The target is the GTPase-activating protein RacGAP84C-like from Venturia canescens.

Target sequence: MASTLDSTKPLGGNIANYVPEKLPYVPPLVTACIKEIELLSEVGMSMYKENGDLAIAKVLVREYRRSKKVPDLKGVDIHTLESTLRLFLASLSEPLIIEEFRDPFVTAALMTDKKKKDAALSEAIILLPAPNLHTLSYLIHHLRFISKLSSTNHYNRLAVVFGRILVAGRSRCLASSLYILHPEDQEEVVQSLLEMDVSYDSFLPFKSQDS

Starting binder sequence: MSEEEREEIERLYREAEELLEELAREGGLPERMEENLRENLRINYEAFKRDPDSPGPEQVLRILIVLVRFARRRR

Backbone model:
Amino acid sequence: MASTLDSTKPLGGNIANYVPEKLPYVPPLVTACIKEIELLSEVGMSMYKENGDLAIAKVLVREYRRSKKVPDLKGVDIHTLESTLRLFLASLSEPLIIEEFRDPFVTAALMTDKKKKDAALSEAIILLPAPNLHTLSYLIHHLRFISKLSSTNHYNRLAVVFGRILVAGRSRCLASSLYILHPEDQEEVVQSLLEMDVSYDSFLPFKSQDS
Amino acid sequence: MSEEEREEIERLYREAEELLEELAREGGLPERMEENLRENLRINYEAFKRDPDSPGPEQVLRILIVLVRFARRRR
């Protein structure tokens, strides 16, 4: 019970619990982390490869959940900001691509015709609740940006890092009541989202004023 | 944006709303999917009205109408 204080509050709620008043519905911690990460990023830097200071990242996430106010991110190491973002998303009660809407994404990601695949992914995206839709779009836009900072395409690695964070696993019951997740579906969805021939700004109403 | 393009988007929005209402009355959509489609349709139409030159709202509205038409044909 090392986290007794955490057990006295509802933690892990869904993304809708963190929406701002103004569109797009992206949690302020997510936008703040991403803006600072992009500001600090440099050409040639390996992003989302190493963990930062996980103790600091956990404190930042906990503070945000308790207060609903973005903590001061000035001076936080770039990899710690990456860890903060990942921890926040991973701690949600459900990932952005929730189990109820998961199958259309997986089906689309397995298509071989690029035009049909991208069309099916776009359809799957807009079926998500608005907070999930907007936050997913904002995040994928960011991941594309940081991948372009390298001479090597990082989409495969980012898909491995973010697959389980963003996409609900399929529960399977074995005789022992354990379920086995097959992360290759989750990774393929994220890979396919990164590869879409679309501007994710098109899914983010009112963002043009901030960019 | 030309007046013709703006008028087309206005028409697409009204068509999507009508088809969604028809499909909802027929019980052809899970409640959560209907809620999401309705909210996303409203958000993007309001964004279009506030900034008609933004390409995103038009693109999303066109995808929404395609989804509604497809769902109706399968019923």

The structures and binding effects described here, however plausible, are computed predictions rather than measurements.

The first step, L37M, replaces a leucine in the binder's second helix that rests against target Leu127. The variant's predicted interaction loses much strength against the starting design. Met37 still meets Leu127, while binder Arg32 loses its salt bridge to target Glu94 and binder Ala47 leaves target Phe206. These changes hardly explain so large a loss.

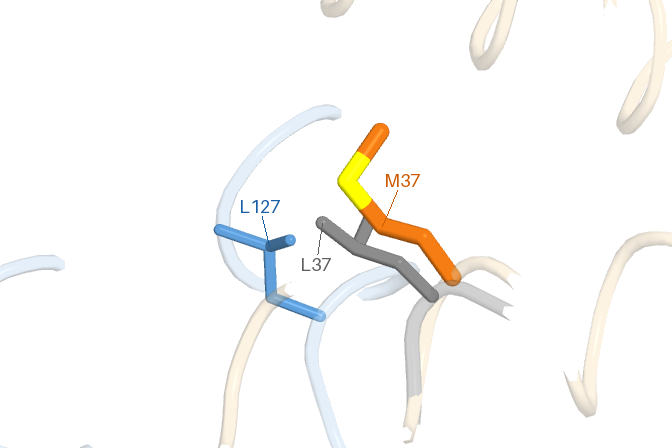
L37M beside target Leu127, with the old side chain in gray, the new one in orange and the target residue in blue. Throughout, dashed lines are the polar contacts of just the one model drawn; the text counts only contacts that most of the models share.

A47F enlarges a second-helix alanine that lies against target Pro205 and Phe206. The predicted consequence is preserved binding, and the edit is not kept. Phe47 touches the same loop residues, and the binder shifts its pose, which may accommodate the ring without net benefit.

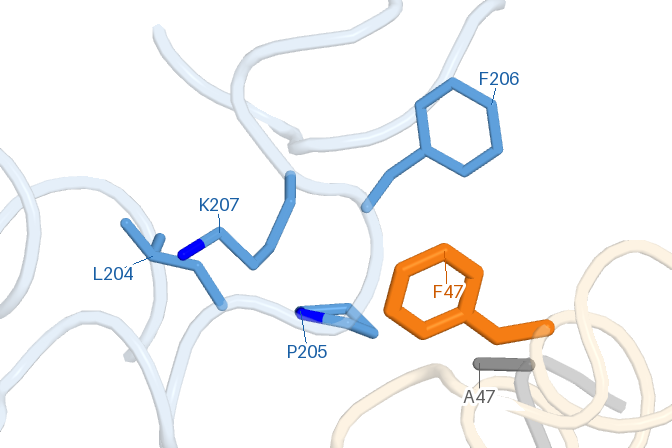
A47F with target Leu204, Pro205, Phe206 and Lys207.

A47M replaces the same alanine, beside target Pro205 and Phe206, with a flexible chain. The prediction is a probable impairment. Met47 retains both contacts and reaches target Leu23, so the cause is unclear, but extra contact alone evidently need not improve a design.

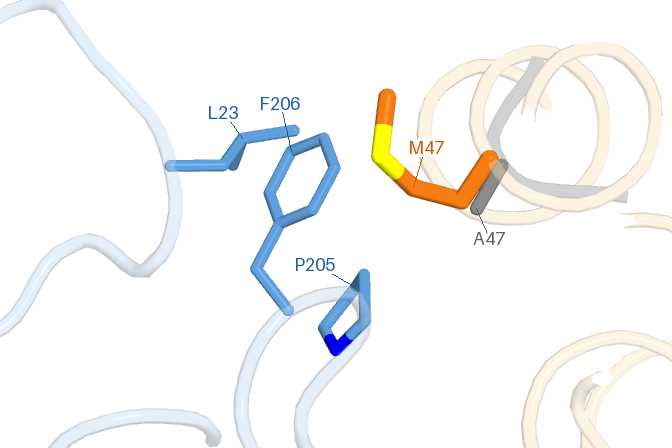
A47M with target Leu23, Pro205 and Phe206.

N40L+E46R+L64Y alters three binder residues: Asn40 hydrogen-bonds to the backbone of target Ile126 and Leu128, Glu46 grazes target Phe206, and Leu64 leans on target Ile126. The modelled interaction is far weaker than that of the running best. The variant cannot be placed reliably on the target. Leucine cannot reproduce the asparagine's side-chain hydrogen bonds and may offer little in exchange, but any of the edits could be responsible.

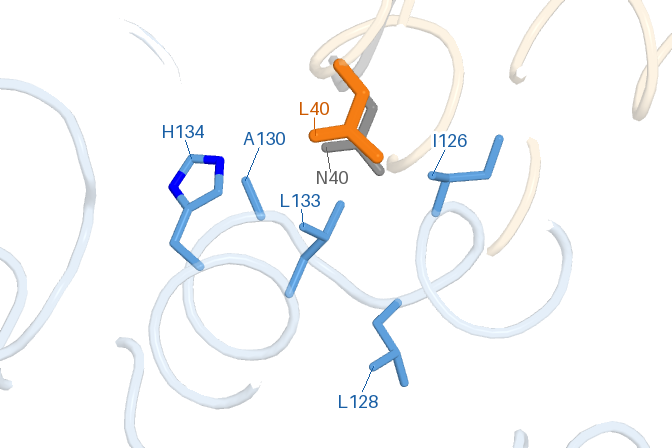
N40L, with the variant laid onto the earlier pose, near target Ile126, Leu128, Ala130, Leu133 and His134.

In E46F+R50Y+L67Q, binder Glu46 and Arg50 start beside target Phe206, and third-helix Leu67 covers target Glu123, Ile126 and Leu127. The expected consequence is weakened binding. Phe46 finds no stable partner, Tyr50 stays on Phe206, and Gln67 loses Leu127. A polar amide may suit that largely hydrophobic patch poorly, although its effect is not isolated.

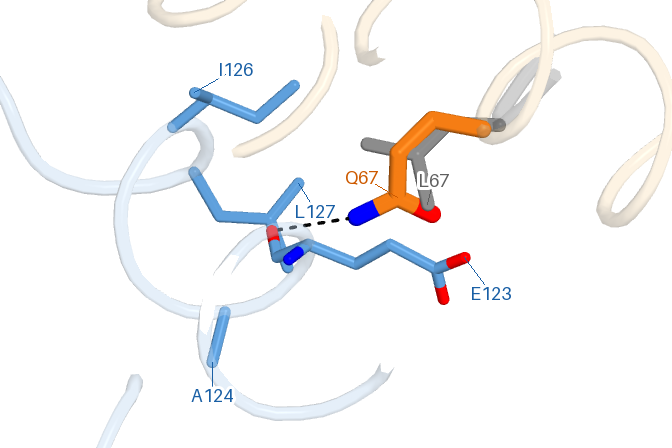
L67Q with target Glu123, Ala124, Ile126 and Leu127.

L67R changes only that leucine, which covers target Glu123, Ile126 and Leu127. A probable impairment is predicted. Arg67 forms a salt bridge with Glu123 but gives up both hydrophobic neighbors, suggesting that the charge pair does not repay the lost packing.

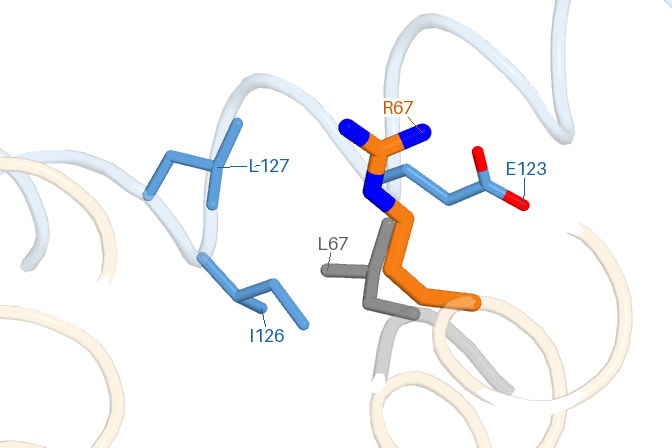
L67R with target Glu123, Ile126 and Leu127.

N40H substitutes histidine for the binder asparagine that bonds to the backbone of target Ile126 and Leu128. The variant's computed interaction gains strength, and it becomes the running best. His40 keeps both hydrogen bonds and also presses against target Ile126, Ala130 and Leu133. The ring probably helps by filling space that asparagine leaves open. The gain comes despite losing the salt bridge from binder Arg32 to target Glu94.

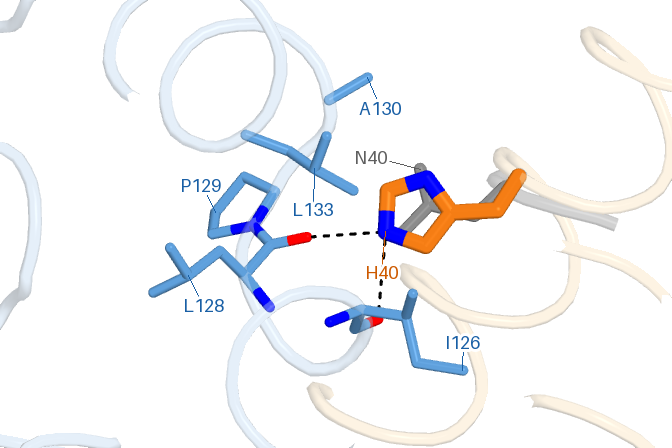
N40H among target Ile126, Leu128, Pro129, Ala130 and Leu133.

On this background, R32F replaces a second-helix arginine that lies against target Glu100 and Phe101 and pairs with the charge of Glu100. Binding is predicted to be preserved, and the running best stands. Phe32 touches both residues without the salt bridge, so surface contact may matter more here than charge.

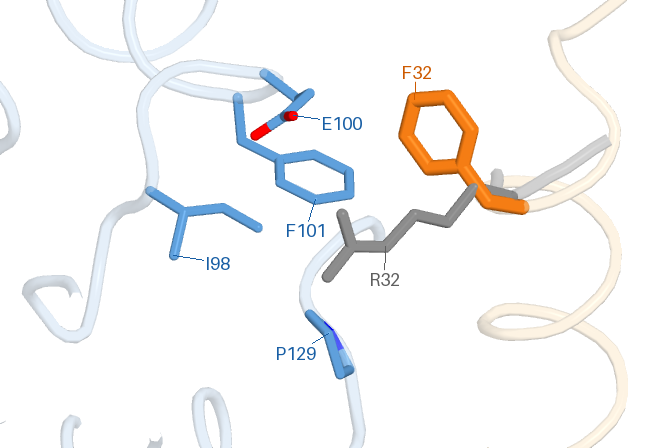
R32F with target Ile98, Glu100, Phe101 and Pro129.

N36G removes a second-helix side chain that hydrogen-bonds to the backbone of target Leu127 and contacts target Leu128 and Pro129. The modelled result is a probable impairment. Gly36 makes no lasting contact with the target. The missing bond and packing are the likely cause, and glycine may also destabilize the helix.

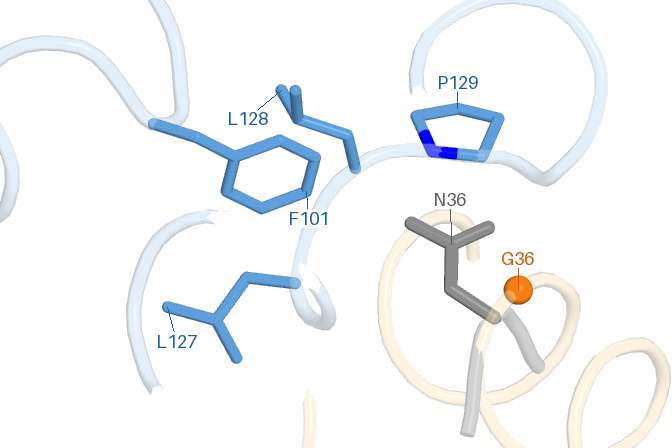
N36G with target Phe101, Leu127, Leu128 and Pro129.

P55H changes a proline in a binder loop that only brushes target Ser202. The predicted interaction gains strength over the running best, and the edit is carried forward with N40H. His55 hydrogen-bonds to the backbone of target Pro205, which proline, lacking a donor, cannot do. The pose also shifts, bringing binder Ile43 to target Tyr25 and binder Arg62 to target Ser122 and Ile126. Both the bond and the repositioning may contribute.

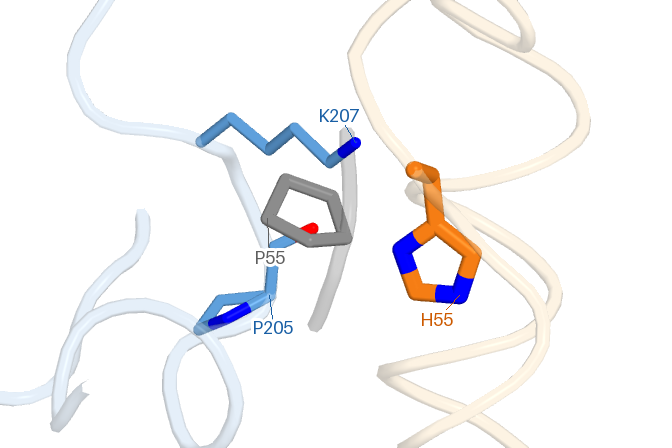
P55H, with the old binder laid onto the new pose, near target Pro205 and Lys207.

R32Q puts a neutral amide in place of the binder arginine that touches target Glu100 and Phe101. The prediction is a probable wash, and arginine stays. Like phenylalanine, Gln32 keeps the packing without the salt bridge, strengthening the inference that this charge is dispensable.

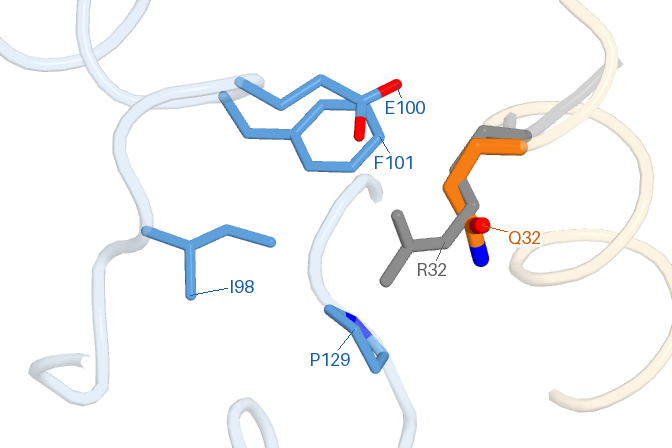
R32Q with target Ile98, Glu100, Phe101 and Pro129.

H40W enlarges the binder ring that bonds to the target backbone and sits against target Ile126, Ala130 and Leu133. The computed consequence is preserved binding, so histidine is retained. Trp40 loses the hydrogen bonds and contacts target Ile126, Leu133 and Phe203. Its broader hydrophobic surface plausibly compensates for the missing polar interactions.

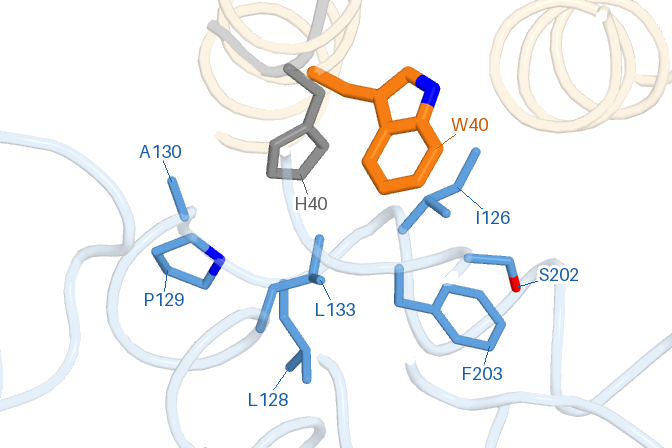
H40W among target residues including Ile126, Leu128, Ala130, Leu133 and Phe203.

E7R+Q59M+R69K spans two binder helices. Glu7, in the first, has no persistent target contact; in the third, Gln59 hydrogen-bonds to the backbone of target Ser202 and Leu204, and Arg69 packs and forms a salt bridge with target Glu123. The modelled interaction gains strength over the running best, and all three edits are kept. Met59 trades the hydrogen bonds for packing against target Ile126 and Phe203, Lys69 maintains the salt bridge, and Arg7 remains unengaged. Methionine spanning two hydrophobic residues is a plausible explanation, but this step cannot assign credit to one edit.

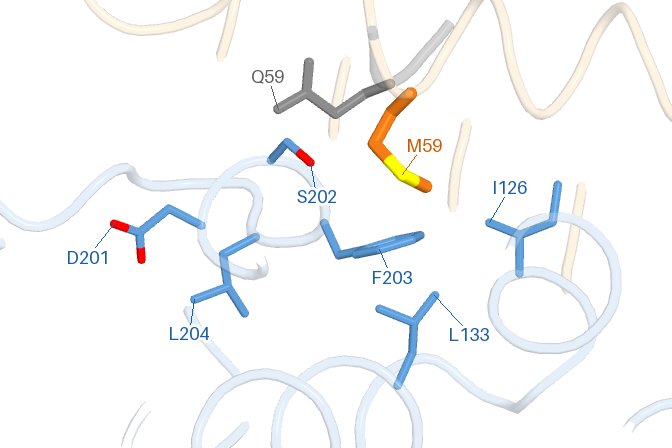
Q59M among target residues including Ile126, Ser202, Phe203 and Leu204.

R50Q+H55P+I63P edits binder Arg50, now without a stable partner, His55, now resting on target Pro205 and Phe206, and Ile63, which contacts target Ile126. The predicted consequence is weakened binding. Gln50 reaches Phe206, but Pro55 meets target Ser202 instead of the histidine's partners, and Pro63 only skims the target. Undoing P55H and placing proline within the third helix could each be costly.

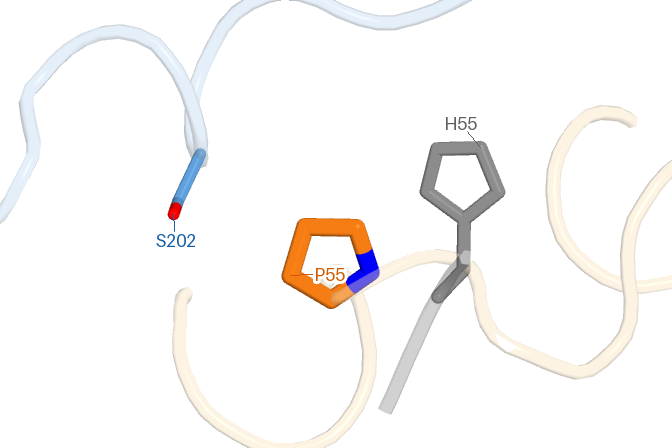
H55P, with the old binder laid onto the new pose, beside target Ser202.

R50Y alone places an aromatic ring where binder Arg50 makes no sustained contact. The expected effect on binding is a probable wash, and the edit is not adopted. Tyr50 and binder Ala47 both gain contact with target Phe206, suggesting that further coverage of this residue adds little.

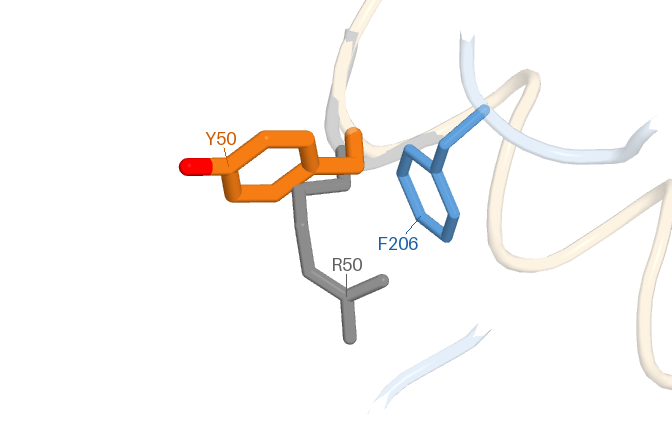
R50Y beside target Phe206.

A47K+H55R+M59L replaces binder Ala47, on target Pro205, binder His55, on target Pro205 and Phe206, and binder Met59, on target Ile126 and Phe203. The predicted interaction loses a great deal of strength against the running best. Lys47 touches Pro205 and Phe206, Arg55 leaves them for target Ser202, and Leu59 scarcely reaches the methionine's partners. Leucine's shorter reach and the loss of the histidine's packing may both matter, though the three effects cannot be separated.

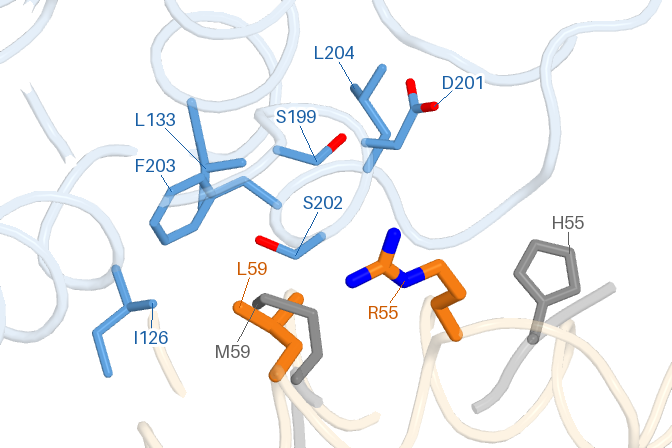
M59L and H55R with target residues including Ile126, Ser202, Phe203 and Leu204.

The best design overall carries E7R+N40H+P55H+Q59M+R69K. It is predicted to bind far better than the starting design, and its interface is modelled with confidence.

Final binder sequence: MSEEERREIERLYREAEELLEELAREGGLPERMEENLREHLRINYEAFKRDPDSHGPEMVLRILIVLVKFARRRR

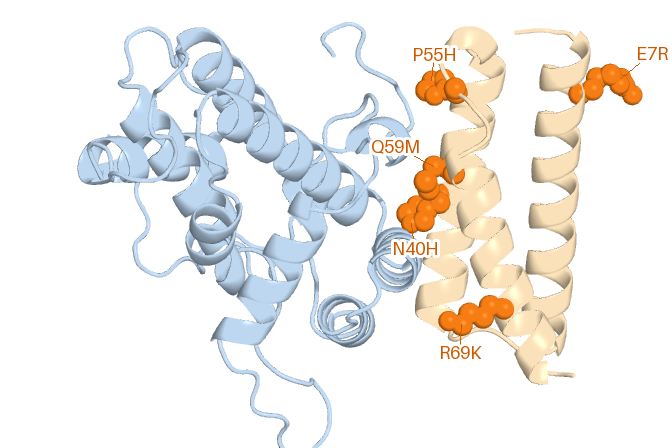
The final complex, with the target in pale blue, the binder in pale orange and side chains that differ from the start as orange spheres.

The predictions favor a binder that covers both the hydrophobic surface around target Ile126 and Leu127 and the stretch from target Ser202 to Phe206. On the binder's second helix, they favor Asn36 for its hydrogen bond to the target backbone, leucine over methionine at 37, and a ring at 40, where histidine combines bonding with packing and tryptophan does about as well. Binder Met33 and Ile43 add hydrophobic contact, although neither is varied. In the binder loop, histidine at 55 is preferred beside target Pro205. On the third helix, the favored design has Met59 across target Ile126 and Phe203, Ile63 and Val66 on target Ile126, Arg62 bonding to target Ser122 and Ser202, and Lys69 paired with target Glu123, though none of these contributions is isolated.

Binder position 32 tolerates loss of its charge, and added bulk at 47 or an aromatic ring at 50 brings no predicted gain. The predictions disfavor glycine at 36, methionine at 47 and, at least in the starting pose, arginine in place of Leu67. Leucine at 40 or 59, lysine at 47, arginine at 55, proline at 63 and glutamine at 67 also warrant caution, although the evidence against them comes only from combined edits.